# Reading the interface of a MarR family minibinder

A valine on one strand of the target, a MarR family protein from Caballeronia, lies against three side chains of the starting binder, a helical design of 90 residues. Every structure and binding outcome here comes from computer prediction, not experiment.

Target sequence: MKTFTDLVWAKKVKPSQKLLLLALARRSESTNGVCAITAPELAAEMCVSLMTVWKAVRELEAAGLLMVERNDHAAPNVYGLRMGDF

Starting binder: NNSSSSKSSILLKMLLFIIRNILEQFGLSDVASRVVSDFEKKYKKNGDFDPTEIFKKLIDKVLEKYPEEEKKKVEEALKKAIEALLSLLQ

Modelled complex:
């Protein structure tokens, strides 16, 4: 049985996109690819700027690999990894 | 407890993404979109909802006519994910 982390390693994506997916996968293995985390916290984990996080999120969302519910203020965003064949 | 309305909203969205993700993994994408939309409308303004009751309604009403073997696989996946989500709320 492959983990979400294993599935992410198999995806052909840009380096920043893969790092974002890995950060989300390790937080969401038990919850079927779904987690909540703030963008600043995610950027800190990835050691990149907020702009890099938002760009990767937009690109992965457009590619159908990620779903996101964006929240205002300091509230966490909700992310869902779409790693299966649909 | 944190800001309860904000935490409840995040919890609902996590649950809806879990439901969508699992249903899509089992090839039920059209059902997933309809179910997520319906549940969001029903529970959006309700700060107090029971994930177990949502799970039961999903199994009983949405998957009613699916093959029993496939229904059991979806049920098991949902159960595991919801239990994990609830354990985060201690």
């Amino acid at each position: 049985m492959k983990t979400f982390t294993d599935l992410v390693w198999a995806k052909k994506v840009k380096p920043s996109q893969k790092l974002l997916l890995l950060a989300l996968a390790r937080r969401s293995e038990s919850t079927n690819g779904v987690c909540a985390i703030t963008a600043p916290e995610l950027a800190a984990e990835m050691c990149v700027s907020l702009m890099t996080v938002w760009k990767a999120v937009r690109e992965l969302e457009a590619a159908g690999l990620l779903m996101v519910e964006r929240n205002d203020h300091a509230a966490p965003n909700v992310y869902g990894l779409r790693m299966g064949d649909f | 407890n944190n800001s309860s309305s904000s935490k409840s909203s995040i919890l609902l969205k996590m649950l809806l993404f879990i439901i969508r993700n699992i249903l899509e993994q089992f090839g039920l994408s059209d059902v997933a979109s309809r179910v997520v939309s319906d549940f969001e409308k029903k529970y959006k303004k309700n700060g107090d909802f029971d994930p177990t009751e949502i799970f039961k309604k999903l199994i009983d009403k949405v998957l009613e006519k699916y093959p029993e073997e496939e229904k059991k696989k979806v049920e098991e996946a949902l159960k595991k994910a919801i239990e994990a989500l609830l354990s985060l709320l201690q």

That valine is Val34. The binder meets it and the surrounding strands and loops with helix 1, while helix 4 lies by the target's Ser30 and Thr31. All edits are in the binder, and each mutant is compared with the parent sequence, the best design up to that point.

## Mutant 1

Problem: Ile22 in helix 1 rests on the target's Asn32, and Leu88 in helix 4 grazes its Thr31. What do I22N and L88S do?

Solution: Computed binding goes down sharply, and the model finds no reliable pose. Both edits make a nonpolar side chain polar, which may weaken the interface or the binder's own packing.

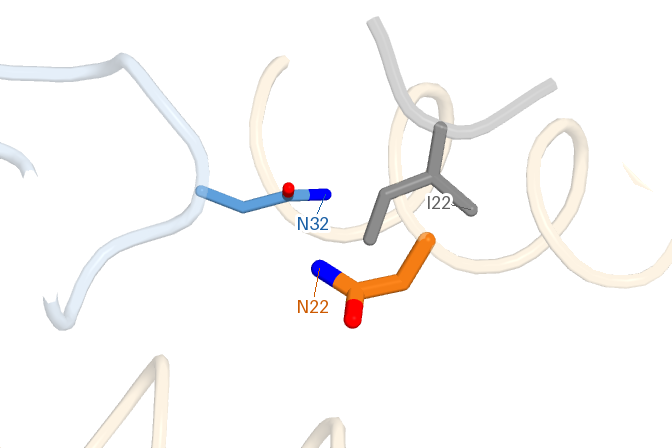
I22N beside Asn32; in all close-ups the old side chain is gray, the new one orange and target residues blue. These views use one predicted model apiece and draw its polar contacts as dashes; only those that persist from model to model count as bonds in the text.

## Mutant 2

Problem: Glu24 in helix 1 forms a salt bridge with the target's Arg82, and Ala84 in helix 4 touches its Ser30. How do E24R and A84E fare?

Solution: Computed binding goes far down, leaving the pose uncertain. Arg24 would face a like charge, and Glu84 may crowd a close contact. Either could be responsible.

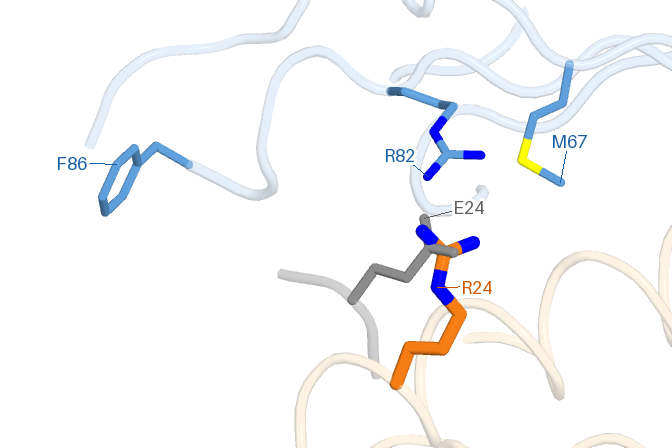
E24R with the target's Met67, Arg82 and Phe86.

## Mutant 3

Problem: In helix 1, Phe17 covers the target's Val34, Met67, Val68, Glu69, Val78 and Tyr79, while Gln25 hydrogen-bonds to its Asn32. What follows from F17R and Q25I?

Solution: Computed binding goes down steeply, with no dependable placement. Arginine probably suits this largely nonpolar patch poorly, and isoleucine cannot make glutamine's hydrogen bond.

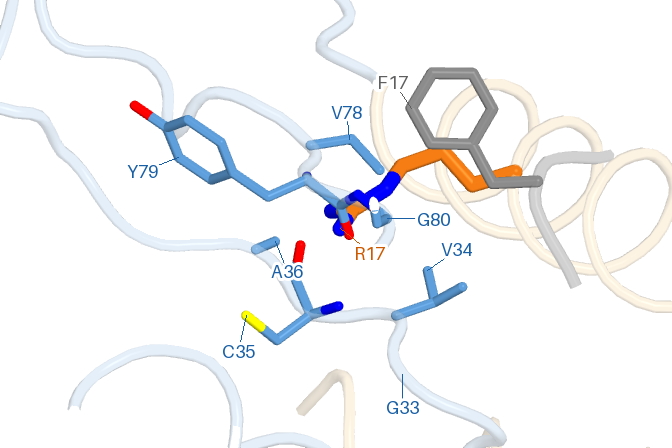
F17R, laid onto the earlier pose, near the target's Val34, Val78 and Tyr79.

## Mutant 4

Problem: Helix 1 sets Lys13 against the target's Glu69 and Val78, and Ile18 against its Thr31 and Val34. What is the effect of K13R and I18M?

Solution: Computed binding goes down heavily, and no trustworthy pose emerges. Charge and nonpolar character are both preserved, so shape may matter, but the contacts offer no explanation.

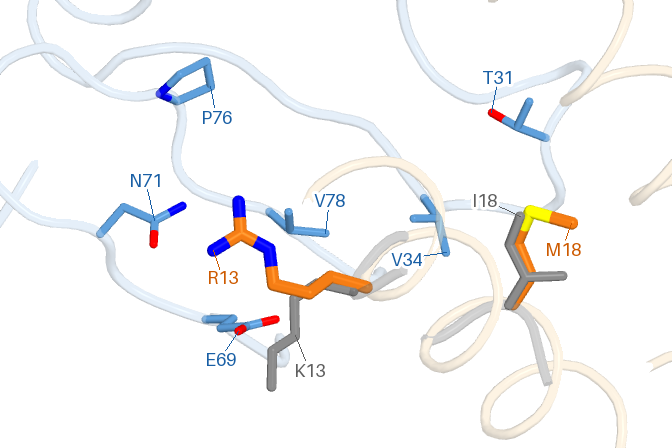
K13R and I18M with the target's Thr31, Val34, Glu69 and Val78.

## Mutant 5

Problem: F17D replaces the ring lying across the target's strands, and E24D shortens the partner of its Arg82. What happens?

Solution: Computed binding goes down. In a different pose, Asp17 touches the target's Met67 and takes over the salt bridge to Arg82, while Asp24 makes no lasting contact. The relocated bridge apparently cannot repay the lost nonpolar coverage.

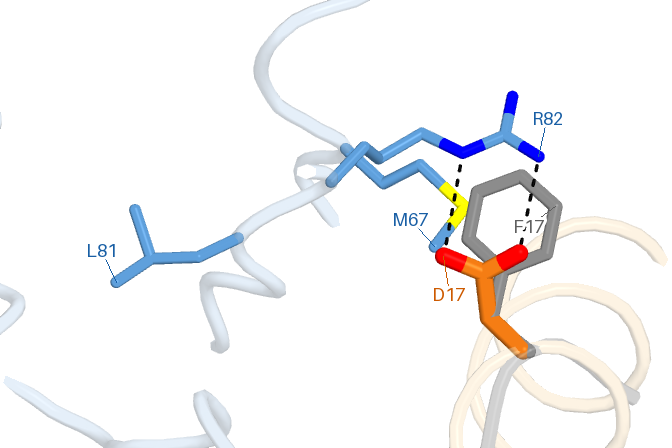
F17D with the target's Met67, Leu81 and Arg82, the old binder laid onto the new pose.

## Mutant 6

Problem: Ile22 contacts the target's Asn32, and Leu85 in helix 4 only brushes its Thr31. Where do I22F and L85K lead?

Solution: Computed binding goes down by a wide margin, and the model cannot settle on a pose. The ring may fit poorly, or lysine may put a charge where nonpolar packing is needed.

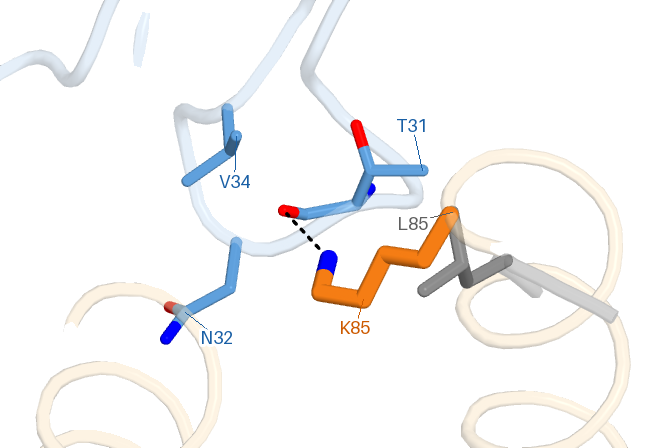
L85K near the target's Thr31, Asn32 and Val34.

## Mutant 7

Problem: Neither Val62 in helix 3 nor Glu83 in helix 4 touches the target consistently. What comes of V62Q and E83D?

Solution: Computed binding goes up, and this mutant becomes the parent sequence. Neither new residue engages the target, and the binder's Ile18 loses contact with the target's Thr31. The contacts do not explain the gain, which may arise within the binder.

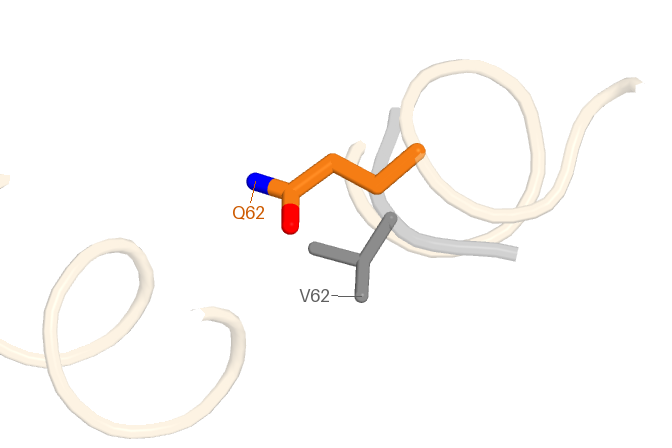
V62Q, with no target residue close enough to draw.

## Mutant 8

Problem: In helix 4, Ala84 meets the target's Ser30, and Leu85 skims its Thr31. How do A84V and L85I compare?

Solution: Computed binding goes down. Val84 touches both target residues and Ile85 sits against Thr31, so added contact brings no benefit. Both side chains branch at the beta carbon, which may strain the helix.

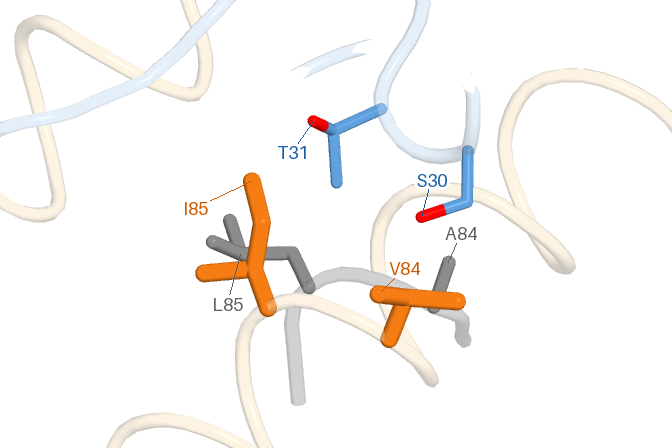
A84V and L85I with the target's Ser30 and Thr31.

## Mutant 9

Problem: Ala81 in helix 4 lies against the target's Thr31, which Leu85 just reaches. What do A81E and L85V change?

Solution: Computed binding goes down markedly, and the pose becomes unreliable. Glutamate may be too large and charged for this spot, though the shorter valine could contribute.

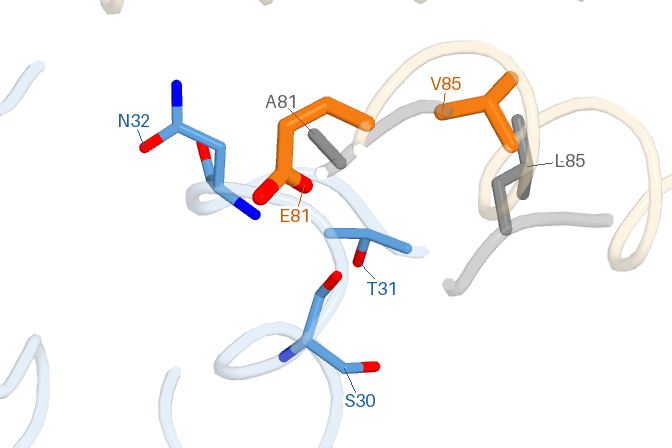
A81E and L85V near the target's Ser30, Thr31 and Asn32.

## Mutant 10

Problem: Ser6, early in helix 1, has no stable target contact, whereas Phe17 spreads across the target's strands. What results from S6R and F17L?

Solution: Computed binding goes up, and both edits join the parent sequence. The pose shifts. Arg6 forms a salt bridge with the target's Glu69 and a hydrogen bond to its Arg70 backbone, and Leu17 nestles against its Gly33, Met67, Gly80 and Leu81. The binder's Ile10 trades the target's Pro76 for Glu69, and Met14 trades Cys35 for Met67. Leucine may let the helix settle over the glycines while arginine anchors its end, but the two effects are not separated.

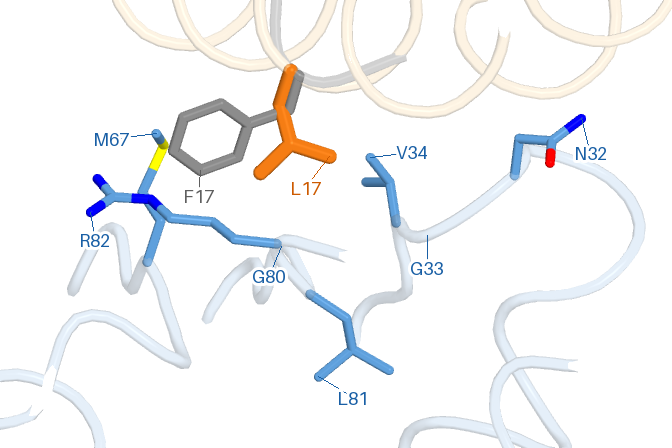
F17L with the target's Gly33, Met67, Gly80 and Leu81, the old binder laid onto the new pose.

## Mutant 11

Problem: Ile10 in helix 1 now contacts the target's Glu69 and Val78, and Leu88 covers its Val34, Cys35 and Ala36. What do I10T and L88A do?

Solution: Computed binding goes far down. Thr10 keeps only Glu69, and Ala88 hardly reaches Ala36. The binder also loses the Arg6 hydrogen bond and the salt bridge from Lys13 to the target's Glu69. Smaller side chains probably leave the strands poorly covered.

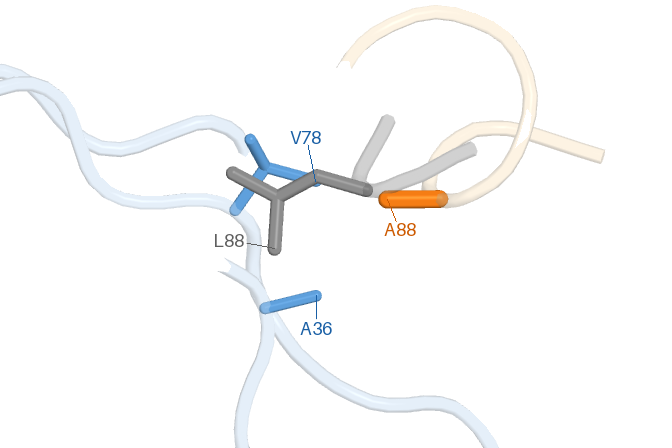
L88A with the target's Ala36 and Val78, the old binder laid onto the new pose.

## Mutant 12

Problem: Met14 in helix 1 spans the target's Val34, Met67 and Val78, and Leu88 lies along its Val34 to Ala36. How do M14L and L88I fare?

Solution: Computed binding goes down. Leu14 misses Met67, Ile88 touches Thr31 and Val34 instead, and the binder's Leu17 loses the target's Gly33 and Leu81. Both edits stay nonpolar, so reach and shape are the likely issue.

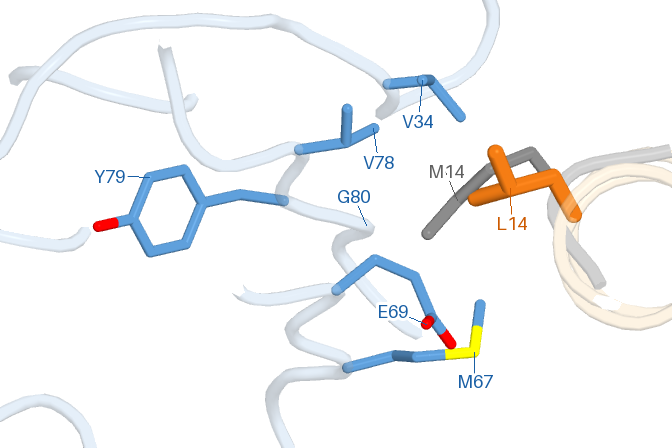
M14L among the target's Val34, Met67 and Val78.

## Mutant 13

Problem: Ala84 now meets the target's Ser30 and Thr31, while Leu88 covers the strand beginning at its Val34. What follows from A84I and L88Q?

Solution: Computed binding goes down sharply. In a shifted pose, Ile84 keeps alanine's partners, but Gln88 has no persistent contact and the Arg6 hydrogen bond disappears. Polar glutamine probably suits that strand poorly, and bulk at 84 may displace the helix.

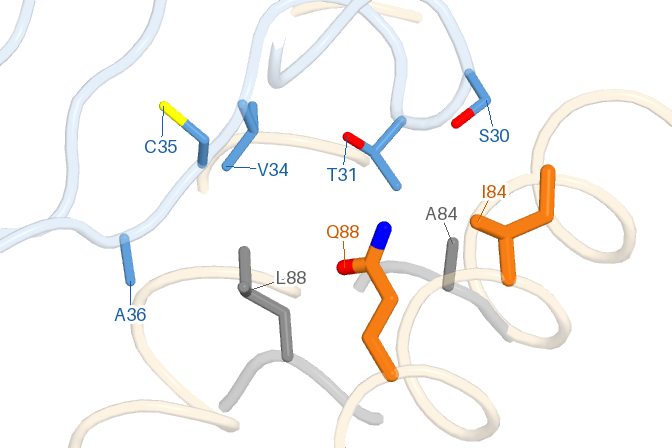
A84I and L88Q with the target's Ser30, Thr31, Val34, Cys35 and Ala36.

## Mutant 14

Problem: Leu17 contacts the target's Gly33, Met67, Gly80 and Leu81, and Ala81 contacts its Thr31. What happens with L17F and A81G?

Solution: Computed binding goes down steeply, without a credible pose. Phenylalanine gives a defined pose in earlier designs, so suspicion also falls on glycine, which removes a methyl contact and can loosen a helix.

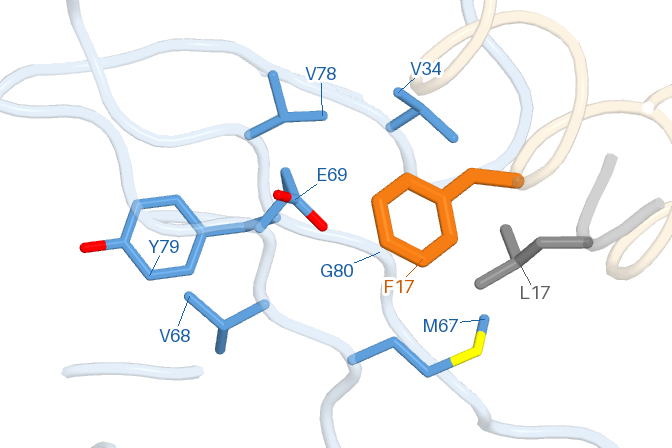
L17F near the target's Val34, Met67, Val78 and Gly80.

## Mutant 15

Problem: Arg6 holds the target's Glu69 and Arg70 backbone, and Leu17 sits by its Gly33 and Gly80. Where do R6Q and L17F lead?

Solution: Computed binding goes down. The pose shifts, Gln6 touches the target's Ala75, and Phe17 resumes its original contacts. Lys13 loses its bridge to the target's Glu69. The ring seems to favor the earlier arrangement, and neutral glutamine cannot replace arginine's charge pairing.

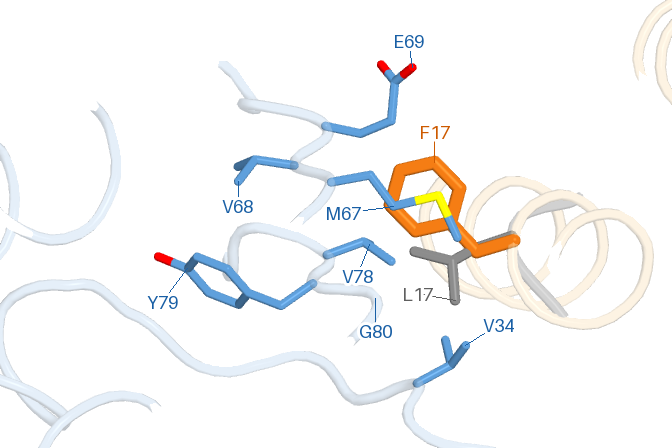
L17F with the target's Val34, Met67, Glu69 and Val78, the old binder laid onto the new pose.

## Mutant 16

Problem: Ile10 lies against the target's Glu69 and Val78, and Leu88 against its Val34, Cys35 and Ala36. What is the effect of I10E and L88F?

Solution: Computed binding goes down heavily. Phe88 adds the target's Val78 to leucine's contacts, but Glu10 sits close to the like-charged Glu69. The Lys13 salt bridge and Arg6 hydrogen bond are lost. Repulsion is a plausible cause, although the ring is not tested alone.

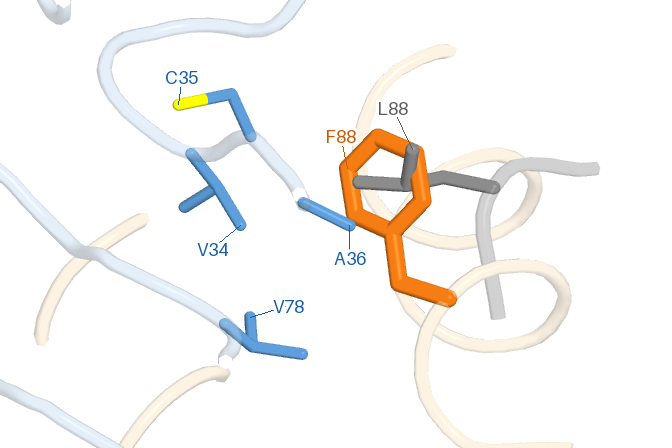
L88F with the target's Val34, Cys35, Ala36 and Val78.

## Mutant 17

Problem: Glu24 now rests by the target's Gly84, and Ala81 by its Thr31. What comes of E24M and A81L?

Solution: Computed binding goes far down, and the pose shifts. Met24 only brushes the target's Arg82, while Leu81 contacts its Thr31 and Asn32. Lys13 exchanges its salt bridge for hydrogen bonds to the target's Arg70 backbone and Asn71, and Arg6 loses its hydrogen bond. The larger side chain at 81 may lever the binder out of position.

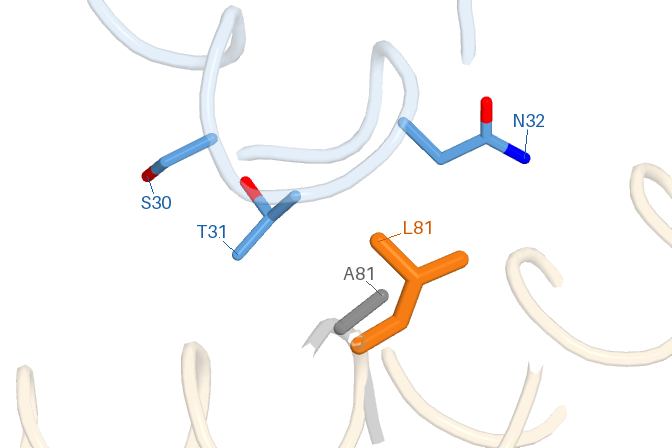
A81L with the target's Ser30, Thr31 and Asn32.

## Mutant 18

Problem: In helix 1, Ser3 makes no regular target contact, while Arg6 engages the target's Glu69 and Arg70. What do S3A and R6Y do?

Solution: Computed binding goes down. Ala3 stays out of the interface, and Tyr6 merely grazes the target's Asn71. Losing arginine's salt bridge and hydrogen bond is the likeliest reason.

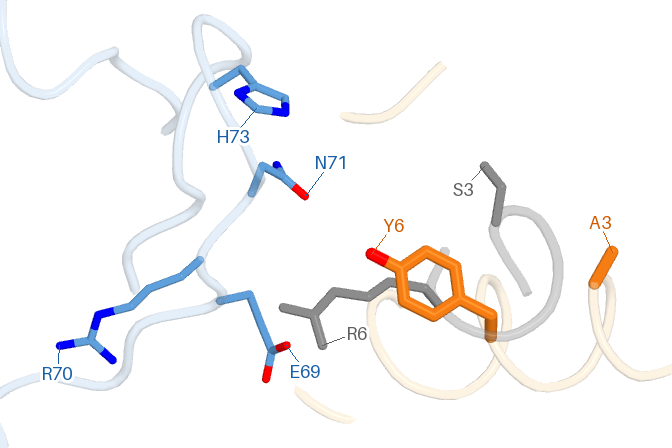
R6Y and S3A with the target's Glu69, Arg70, Asn71 and His73.

## What this target wants from a binder

The best design is mutant 10, carrying S6R, F17L, V62Q and E83D. Its computed binding is far above that of the starting design, and its interface is predicted with confidence.

Final binder: NNSSSRKSSILLKMLLLIIRNILEQFGLSDVASRVVSDFEKKYKKNGDFDPTEIFKKLIDKQLEKYPEEEKKKVEEALKKAIDALLSLLQ

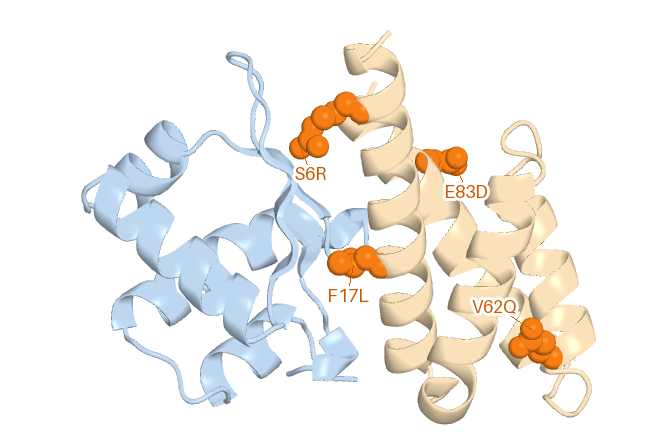
The final complex, with the target pale blue, the binder pale orange and side chains that differ from the start as orange spheres.

Because edits come in pairs, preferences at single positions are inferences. The predictions favor a nonpolar center over the target's Val34, Met67 and Val78, supplied by Ile10, flexible Met14, Leu17 and Ile18 in helix 1, and by Leu85, Leu88 and Leu89 in helix 4.

At one end, they favor positive Arg6 and Lys13 around the target's Glu69. At the other, the binder's Asn21 hydrogen-bonds to the backbone of the target's Asn32, Leu81 and Met83, though it is never varied, and Ile22, Glu24 and Gln25 complete that edge. Small alanines at binder positions 81 and 84 appear to suit the target's Ser30 and Thr31.

The predictions disfavor an acid beside the target's Glu69, charge at binder position 17, bulk at 81 or 84, and small or polar side chains at 10 and 88. Even conservative swaps can lower computed binding, so shape appears to matter along with chemistry.